The target is an AraC family transcriptional regulator from the Chryseobacterium group, and the chain shown may be one domain of it.

Target: MEHLFSVFCYQMAGIISKEDNSSMNQMSRQEEIVFIFLNDLANHHLTSRNVEFYAERQSITTRHFSSVVKSITGRSASQIIASIVINEAKIYLNSSKMPISEISAVLGFSDQYSFSHFFKKHMEISPNQYRAQFVK
Starting binder (minibinder, 86 residues): SIRSLLRFAKYMLPKIREALEKVGGDDPALQARFDHIERRFEKLEKSDDDSDDEIDEFVGAFIALIKLAQRILARLKEAEKKKKKQ

Co-folded model of the target and the binder:
């Protein structure tokens, strides 16, 4: 079933390549790798934050995948994955009083400590500290 | 550069809008999500900035667009199932 949803994005890219005109008809292999990555990230960021996972889905080495993502986007795949997970965490923290343990589970962390450590690593403050900024 | 991928978002937006119109009359929340995503890409197009913040905004907007497209496809599949039962 996941393959069918990925096929939607491939079909859109195929439609683009069949259109007359312009750079839209010439998606490079590197652009295709990034496009597939973003599609996979939309479907899997709650189940895997591991760069290797996304490289394996395309049957390429983690080293090659990482190089392409950096070259095309200007950011590392790890930074991109982290930014998406952090932004979703912020939404839960801002929009609800959901316990941190529940947010951790929804975002696919094994436990609250793992989530809090990840969040603090990227935000430099804990999830509770972040939420406190908006309770005023 | 991230700008090379922006052209694909610009191509996808009208296709997704067309699909949304086929099912969006039953879900104004989907229409509001599409309008917000479209505005995010309009801002990105006008910006000539390749900062980390702009790259992250593009990625976030693109993923939101993919998720919206998937919701629309699910709605279209449900409508197709209803036709088969009739």
């Amino acid at each position: 079933m996941e393959h069918l949803f990925s096929v939607f994005c491939y079909q859109m890219a195929g439609i683009i390549s069949k259109e007359d005109n312009s750079s839209m008809n010439q998606m490079s292999r590197q652009e295709e790798i990034v496009f597939i990555f973003l599609n996979d990230l939309a479907n899997h960021h709650l189940t895997s934050r591991n760069v290797e996972f996304y490289a394996e889905r395309q049957s390429i080495t983690t080293r090659h995948f990482s190089s392409v993502v950096k070259s095309i986007t200007g950011r590392s795949a790890s930074q991109i994955i982290a930014s998406i997970v952090i932004n979703e965490a912020k939404i839960y923290l801002n929009s609800s009083k959901m316990p941190i343990s529940e947010i951790s589970a929804v975002l696919g962390f094994s436990d609250q400590y793992s989530f809090s450590h990840f969040f603090k690593k990227h935000m430099e403050i804990s999830p509770n500290q972040y939420r406190a900024q908006f309770v005023k | 550069s991230i700008r090379s991928l922006l052209r694909f978002a610009k191509y996808m937006l009208p296709k997704i809008r067309e699909a949304l119109e086929k099912v969006g009359g039953d879900d104004p929340a989907l229409q509001a999500r599409f309008d917000h995503i479209e505005r995010r890409f309009e801002k990105l197009e006008k910006s000539d900035d390749d900062s980390d913040d702009e790259i992250d905004e593009f990625v976030g907007a693109f993923i939101a667009l993919i998720k919206l497209a998937q919701r629309i496809l699910a709605r279209l599949k449900e409508a197709e199932k209803k036709k088969k039962k009739q």

AraC family proteins typically bind DNA through helix-turn-helix motifs. The binder meets the target with its helices 1 and 3. In the starting design, binder Ser1 and Ile2 make backbone hydrogen bonds to target Ile72, while binder Ser4, Leu5 and Arg7 meet target Glu31. Along helix 3, binder Asp52, Ile55 and Asp56 face target Arg75. Binder Val59, Phe62, Ile63 and Ile66 then cover a greasy strip that includes target Phe35, Leu38, Ala42 and Ile84. Binder Lys67 pairs with target Glu88, and binder Gln70 hydrogen-bonds to target Asn43. Every structure and every binding effect described here is computed; none has been measured in a laboratory.

Variant 1 carries Tyr11Glu, Lys15Leu and Ile63Val. In the parent sequence, Tyr11 has no steady target contact, Lys15 only grazes target Met12, and Ile63 sits against target Leu41, Ala42 and Ile84. The variant is predicted to bind about as well as the parent, which stays unchanged. Glu11 gains a hydrogen bond to target Ser23 and touches Met24, while Val63 keeps Ala42 and Ile84 but loses Leu41. Binder Arg7 also loses its salt bridge with target Glu31, so gains and losses may simply offset.

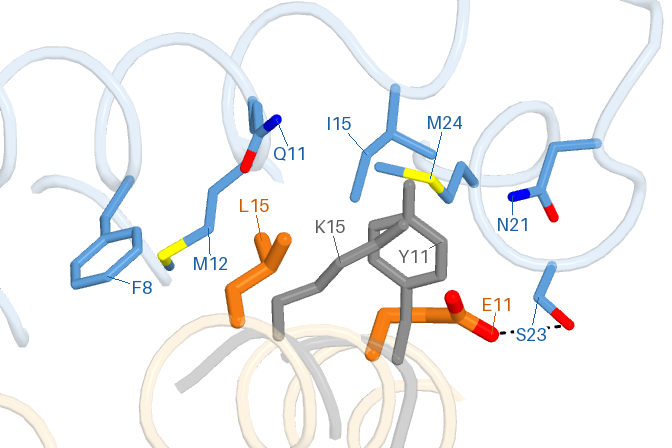
Tyr11Glu and Lys15Leu near target Ser23, Met24 and Met12, with the old side chains in gray, the new ones in orange and the target's residues in blue. These views use one predicted model apiece and draw its polar contacts as dashes; only those that persist from model to model count as bonds in the text.

Variant 2 combines Lys15Pro, Val59Ser, Phe62Tyr and Leu73Arg. Val59 packs against target Leu38, Ile80 and Ile84, Phe62 against target Phe35 and Leu38, and Leu73 against target Phe8. This combination is predicted to bind better, and all four mutations pass into the parent sequence. Tyr62 keeps both of its greasy neighbors and adds packing and a hydrogen bond to target Asn39, probably because its ring now carries a polar hydroxyl. Ser59 makes only slight contact, Arg73 moves to target Leu4, and Pro15 touches nothing steadily. The mutations came together, so none can claim the gain alone.

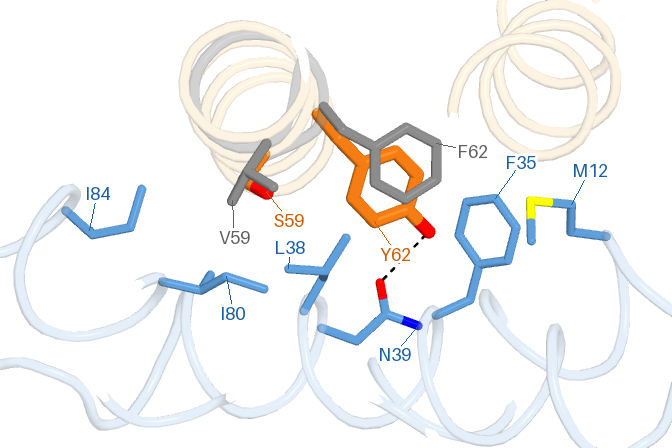
Phe62Tyr and Val59Ser beside target Phe35, Leu38, Asn39, Ile80 and Ile84.

Variant 3 tests Tyr62Leu, Ala69Ser and Arg73His. Here Tyr62 holds target Phe35, Leu38 and Asn39, Ala69 lies on target Phe8, and Arg73 on target Leu4. It is expected to be a far weaker binder, so the parent stands. Leu62 still reaches Phe35 and Leu38 but drops Asn39, Ser69 loses its contact, and His73 makes only a slight one. The pose shifts, and binder Phe58 leaves target Phe35. Leucine's lack of a polar group may contribute.

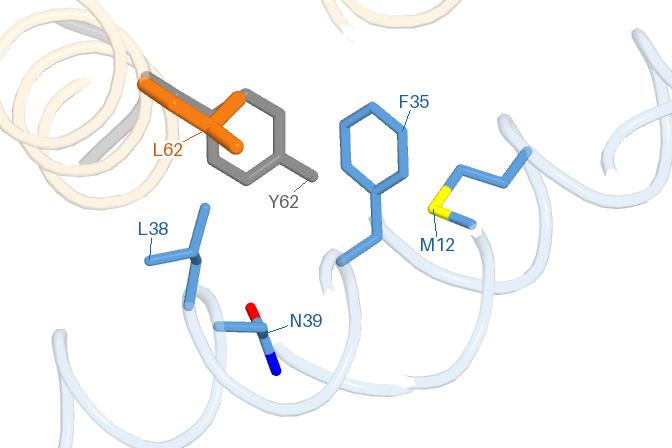
Tyr62Leu facing target Phe35, Leu38 and Asn39.

Variant 4 brings in Phe8Tyr, Phe58Glu, Tyr62Asn and Ala69Gly. Binder Phe8 nestles among target Asn25, Gln26, Met27, Glu31 and Phe35; Phe58 also packs on Phe35, and Tyr62 and Ala69 have the contacts described above. In silico, the variant underperforms the parent by a wide margin and is dropped. The model can't place it reliably, so its new contacts are unknown. One plausible factor is Glu58, which puts a negative charge where a greasy ring met target Phe35.

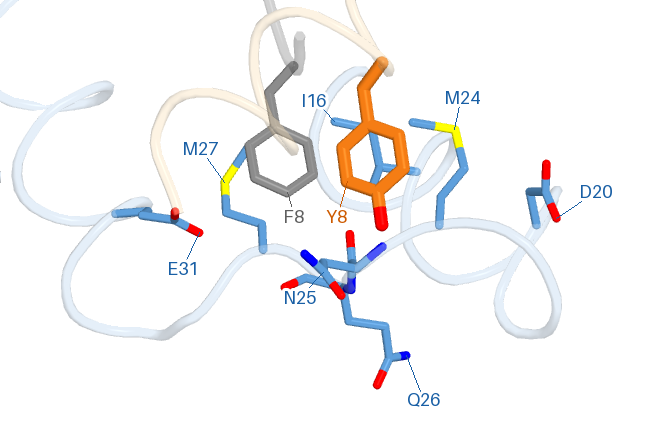
Phe8Tyr, laid onto the parent pose, near target Asn25, Gln26, Met27 and Glu31.

Variant 5 pairs Phe8Met and Ala9Phe with Gln70Leu. Ala9 packs on target Phe35, and Gln70 hydrogen-bonds to target Asn43. The set is expected to hurt binding badly, and the parent remains in place. Again there is no trustworthy placement to read. Leu70 can't form a side-chain hydrogen bond, which may be part of the problem, though the three effects can't be separated.

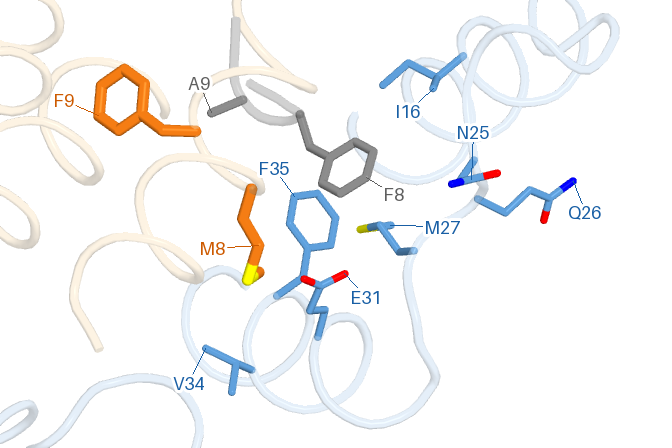
Phe8Met and Ala9Phe near target Met27, Glu31, Val34 and Phe35.

Variant 6 has Ser1Asn, Ile66Leu and Lys67Gln. Ser1 bonds to target Ile72 through its backbone, Ile66 packs on target Phe5 and Ala42, and Lys67 touches Ala42 and forms a salt bridge with target Glu88. The variant is predicted to bind far worse and isn't adopted. Asn1 keeps the backbone bond, Leu66 shifts to target Asn39, and Gln67 barely meets Ala42 or Glu88. Replacing a positive charge with a neutral amide likely costs the Glu88 pairing.

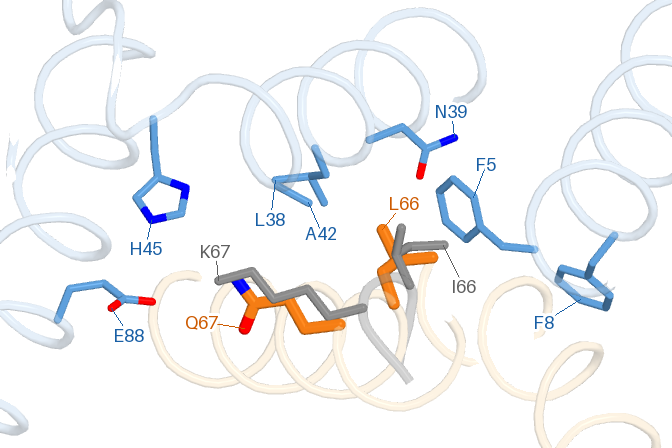
Ile66Leu and Lys67Gln around target Phe5, Asn39, Ala42 and Glu88.

Variant 7 makes four changes: Arg3Pro, Glu21Asp, Ile66Ala and Lys84Arg. Only Ile66 has steady target contacts, with Phe5 and Ala42. The model ranks this variant level with the parent, which is kept. Ala66 has just faint contacts with target Met12, Asn39 and Ala42. The pose shifts as well: binder Leu5, Phe8 and Ala9 each lose a contact, while binder Ile16, Ala19 and Arg73 gain some. The contact changes don't settle why the prediction holds steady.

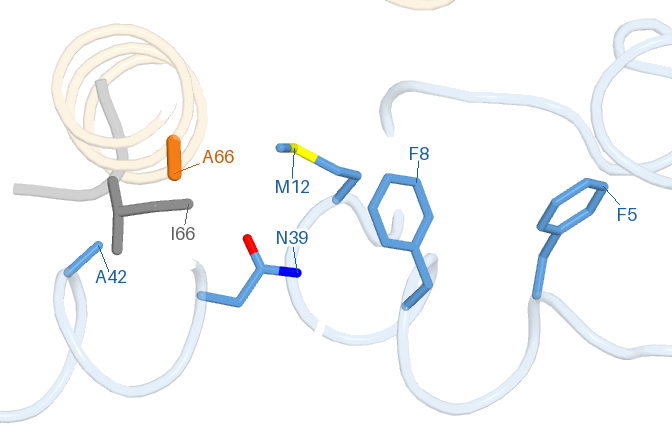
Ile66Ala near target Phe5, Met12, Asn39 and Ala42.

Variant 8 contains Leu5Pro, Ala9Leu, Tyr11Phe and Lys77Leu. Binder Leu5 packs on target Glu31, Val34, Phe35 and Ile72; Ala9 touches Phe35, Tyr11 touches target Met24, and Lys77 is free of steady contact. The predicted binding is much worse than the parent's, so nothing carries over. With no dependable pose, the new contacts stay unknown. Proline's smaller side chain may cover the greasy patch around Val34 and Phe35 less well than leucine.

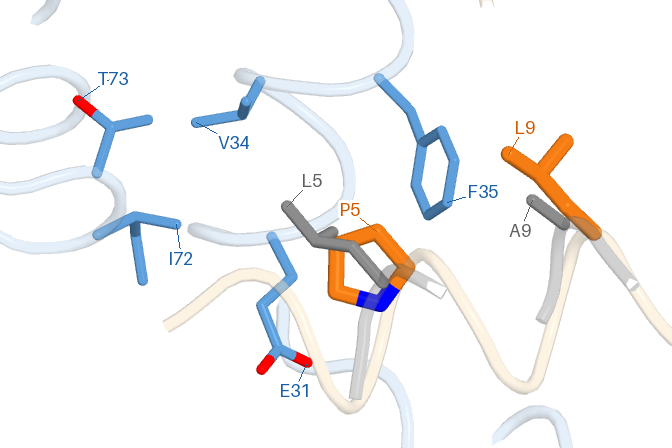
Leu5Pro and Ala9Leu beside target Glu31, Val34, Phe35 and Ile72.

Variant 9 joins Arg7Ile, Tyr11Phe, Met12Gln and Ile55Tyr. Arg7 and Tyr11 both lie on target Met24, Met12 packs on target Phe8 and Met12, and Ile55 on target Thr73 and Arg75. Compared with the parent, which is retained, it is expected to be a much weaker binder. The model finds no reliable arrangement. Gln12 swaps a greasy side chain for a polar one beside target Phe8, a possible contributor.

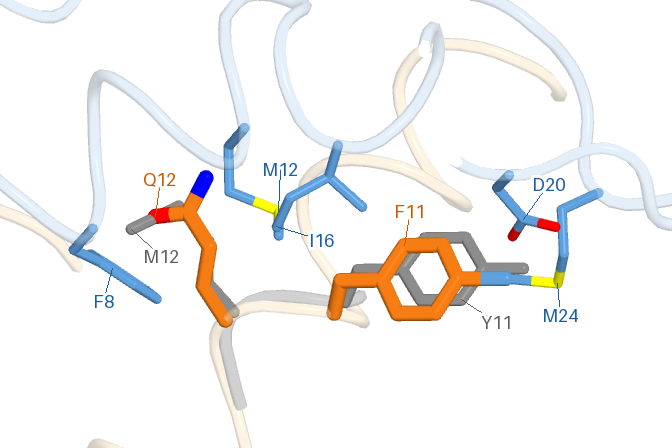
Tyr11Phe and Met12Gln near target Phe8, Met12 and Met24.

Variant 10 introduces Ser4Arg, Phe8Val, Ile55Asp and Ile66Val. Ser4 hydrogen-bonds to target Glu31, and the other three have the packing contacts already described. This one falls far behind the parent in silico and is set aside. Its pose is too uncertain to interpret. Val8 is smaller than phenylalanine and has no ring, so it probably fills the space near target Met27 and Phe35 less completely.

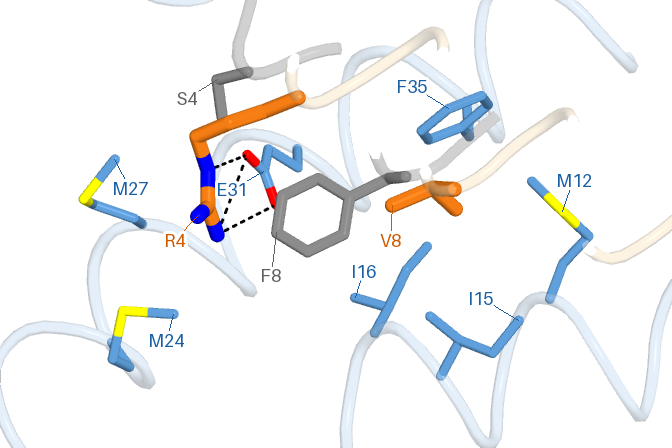
Phe8Val and Ser4Arg near target Met24, Met27, Glu31 and Phe35.

Variant 11 consists of Leu5Val, Arg7Ser, Asp52Asn and Ile63Glu. Asp52 packs on and forms a salt bridge with target Arg75, while Ile63 covers target Leu41, Ala42 and Ile84. The changes are expected to hurt severely, and the parent sequence is unaltered. No contacts can be assigned with confidence. Glu63 would set a charge against a greasy surface, which is a likely, though unisolated, part of the loss.

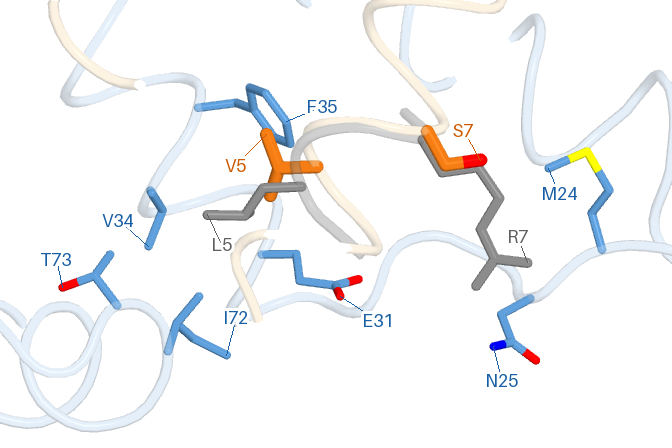
Leu5Val and Arg7Ser, laid onto the parent pose, near target Met24, Glu31, Val34, Phe35 and Ile72.

Variant 12 includes Ser4Lys, Arg7Asn, Lys67Arg and Gln70Leu. These positions meet target Glu31, Met24, Ala42 with Glu88, and Asn43, respectively. It is predicted to bind worse, so the parent is kept. Lys4 forms a salt bridge with Glu31, and Arg67 retains the one with Glu88 while bonding to the backbone of Ala42. Yet Asn7 loses Met24, and Leu70 trades its hydrogen bond to Asn43 for packing on target Phe5. The lost polar contact may outweigh the added charge pairing.

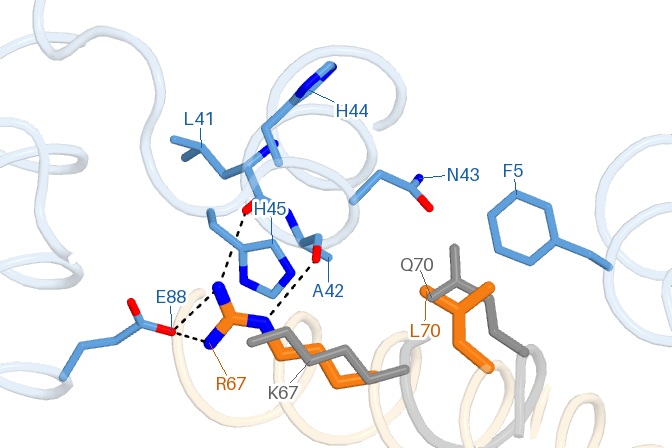
Lys67Arg and Gln70Leu near target Phe5, Ala42, Asn43 and Glu88.

Variant 13 holds Leu5Phe, Met12Asn, Asp56Glu and Tyr62Phe. Asp56 packs on target Arg75 and Ser83 and forms a salt bridge with Arg75; the other three have the contacts given earlier. The prediction is far worse binding, and none of the four is carried forward. The pose is unreliable. Asn12 puts a polar group where methionine met target Phe8, which may matter. The starting design also had Phe62, so that change alone seems an unlikely full explanation.

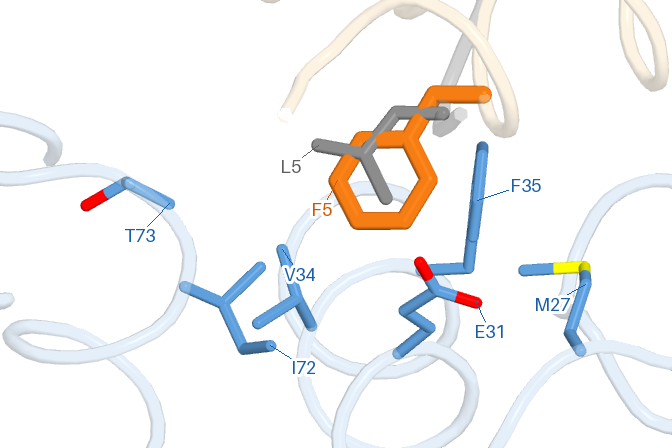
Leu5Phe near target Glu31, Val34, Phe35 and Ile72.

Variant 14 tries Ala9Leu, Ser59Phe and Ile66Thr. Ser59 barely reaches target Leu38, Ile80 and Ile84, while Ala9 packs on target Phe35 and Ile66 on target Phe5 and Ala42. Predicted binding is essentially level, and the parent stays. Phe59 now packs on Leu38, Thr73 and Ile80, and Thr66 keeps Ala42. The pose shifts, however: Leu9 has no steady contact, binder Phe58 loses Phe35, and binder Tyr62 loses its packing on Asn39. The larger greasy ring at 59 may be offset by these losses.

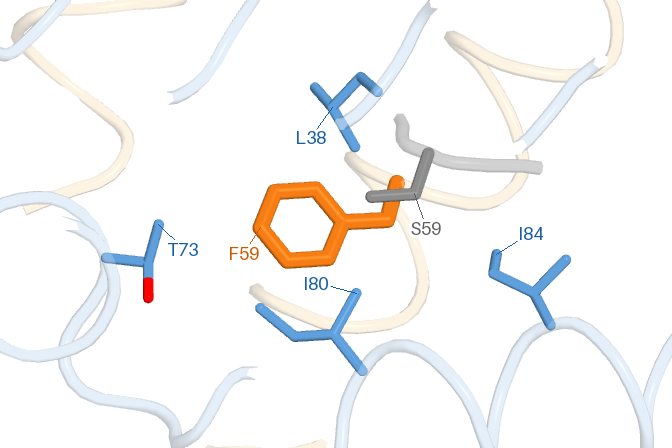
Ser59Phe near target Leu38, Thr73, Ile80 and Ile84.

Variant 15 is built from Leu5Ile, Phe8Met, Tyr62Lys and Ile66Val. All four replace side chains that pack on the target, and Tyr62 also gives up its hydrogen bond to Asn39. The variant is expected to be a far weaker binder than the parent, which it doesn't replace. Its placement can't be trusted. Lys62 would bring a positive charge to greasy target Phe35 and Leu38, a reasonable but unproven cause.

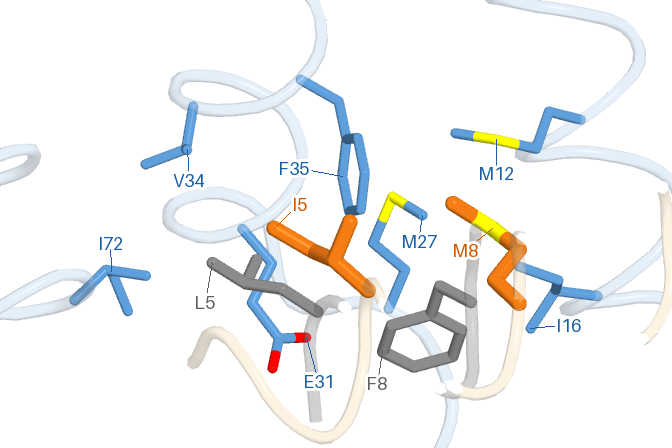
Phe8Met and Leu5Ile, laid onto the parent pose, near target Met27, Glu31, Val34, Phe35 and Ile72.

Variant 16 unites Ala9Glu, Ala69Gly, Gln70Phe and Lys77Phe. Ala9 rests on target Phe35, Ala69 on target Phe8, and Gln70 bonds to target Asn43; Lys77 has no steady contact. It underperforms the parent in silico, which therefore continues unchanged. Phe77 gains target Met1, and binder Arg7 gains bonds to target Gln26 and Glu31. Glu9 and Gly69 lose their contacts, though, and Phe70 packs on Asn43 without the hydrogen bond, as expected of a nonpolar side chain.

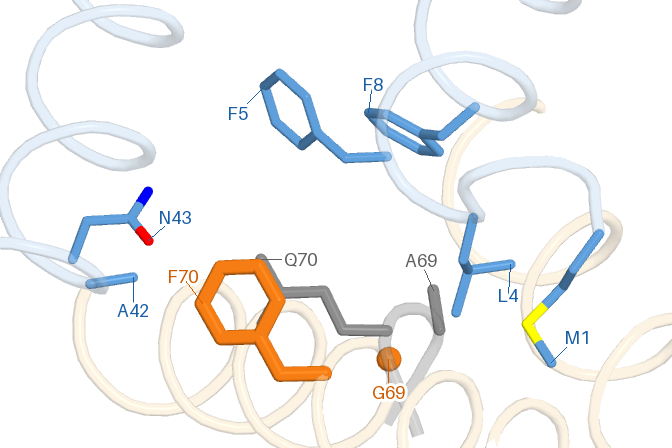
Gln70Phe and Ala69Gly near target Leu4, Phe5, Phe8 and Asn43.

Variant 17 features Tyr11Trp, Phe58His and Tyr62Gln. Tyr11 sits on target Met24, Phe58 on target Phe35, and Tyr62 on Phe35, Leu38 and Asn39. Binding is predicted to be far worse, leaving the parent as it was. The model gives no clear pose. Gln62 has no aromatic ring to lay against Phe35, which may be one factor among the three.

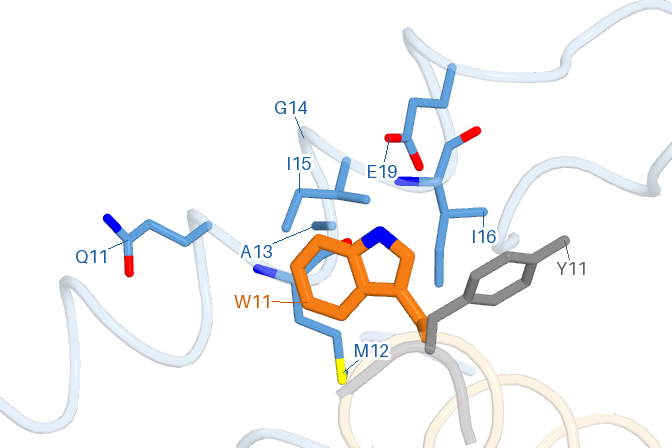
Tyr11Trp, laid onto the parent pose, near target Met12, Ile15 and Ile16.

Variant 18 contains Arg7Trp, Ile16Val, Asp56Lys and Lys67Gly. Arg7 touches target Met24, Ile16 touches target Phe8, Asp56 pairs with target Arg75, and Lys67 with target Glu88. The group is expected to hurt binding greatly and isn't taken up. New contacts can't be read from so uncertain a model. Lys56 would face Arg75 with the same charge, so repulsion is a likely contributor.

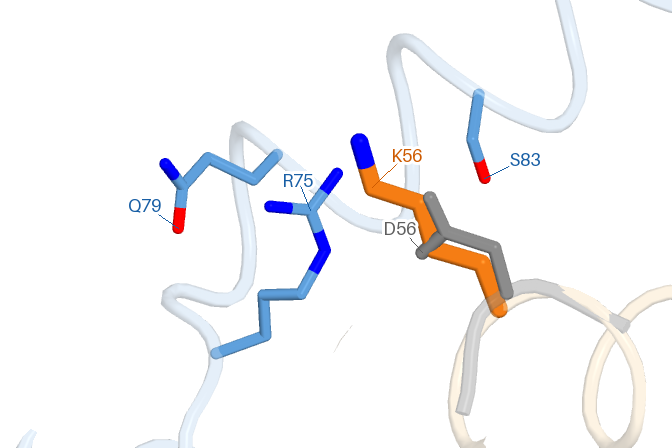
Asp56Lys, laid onto the parent pose, near target Arg75, Gln79 and Ser83.

Variant 19 has Glu18Lys, Glu54Ala and Gly60Ile. Glu18 and Glu54 have no steady target contact, and Gly60 only brushes target Ile84. The variant outperforms the parent in silico, and all three mutations are adopted. Ile60 now packs on Ile84 and Asn87, whereas Lys18 and Ala54 still touch nothing steadily. The pose shifts and binder Ala9 leaves Phe35. Ile60 supplies a greasy side chain where glycine had none, a likely source of the gain, though no variant isolates it.

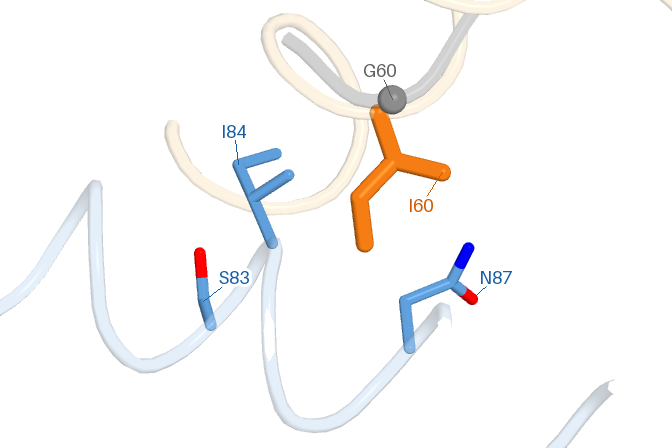
Gly60Ile near target Ser83, Ile84 and Asn87.

Variant 19 is the best design overall, and it is predicted to bind better than the starting one. It carries Lys15Pro, Glu18Lys, Glu54Ala, Val59Ser, Gly60Ile, Phe62Tyr and Leu73Arg.

Final binder: SIRSLLRFAKYMLPPIRKALEKVGGDDPALQARFDHIERRFEKLEKSDDDSDDAIDEFSIAYIALIKLAQRIRARLKEAEKKKKKQ

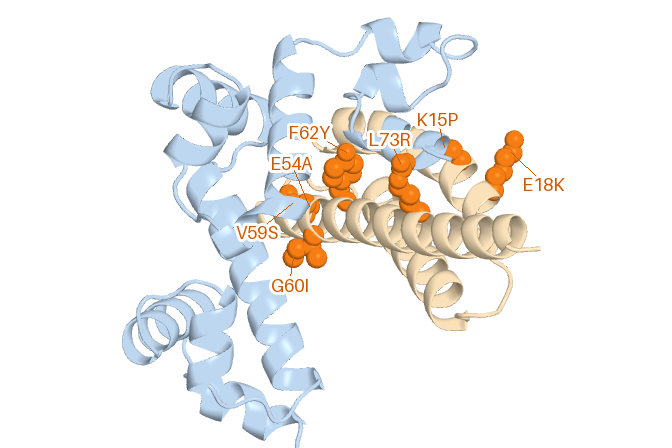
The final complex, with the target in pale blue, the binder in pale orange and the side chains that differ from the start as orange spheres.

For this target, the predictions favor a greasy helix 1 face, with Leu5 and Phe8 around target Phe35 and Met12 on target Phe8. Every replacement tried at these three positions belongs to a much weaker predicted binder, but always alongside other changes. On helix 3, they favor aromatic side chains at 58 and 62, with Tyr62 also bonding to target Asn39, and greasy ones at 60 and 63 near target Ile84. Position 63 appears to accept valine; positions 59 and 66 look more tolerant, since some changes there leave the prediction level.

Polar and charged contacts frame this core. The predictions favor acidic residues at 52 and 56 facing target Arg75, a positive one at 67 facing target Glu88, and Gln70 bonding to target Asn43. Things to avoid, as far as grouped mutations can show, are charges at 58, 62 or 63, a positive charge at 56, and greasy replacements for Gln70. Added contacts alone are a poor guide: Lys4 and Phe77 both gain some, in variants predicted to bind worse.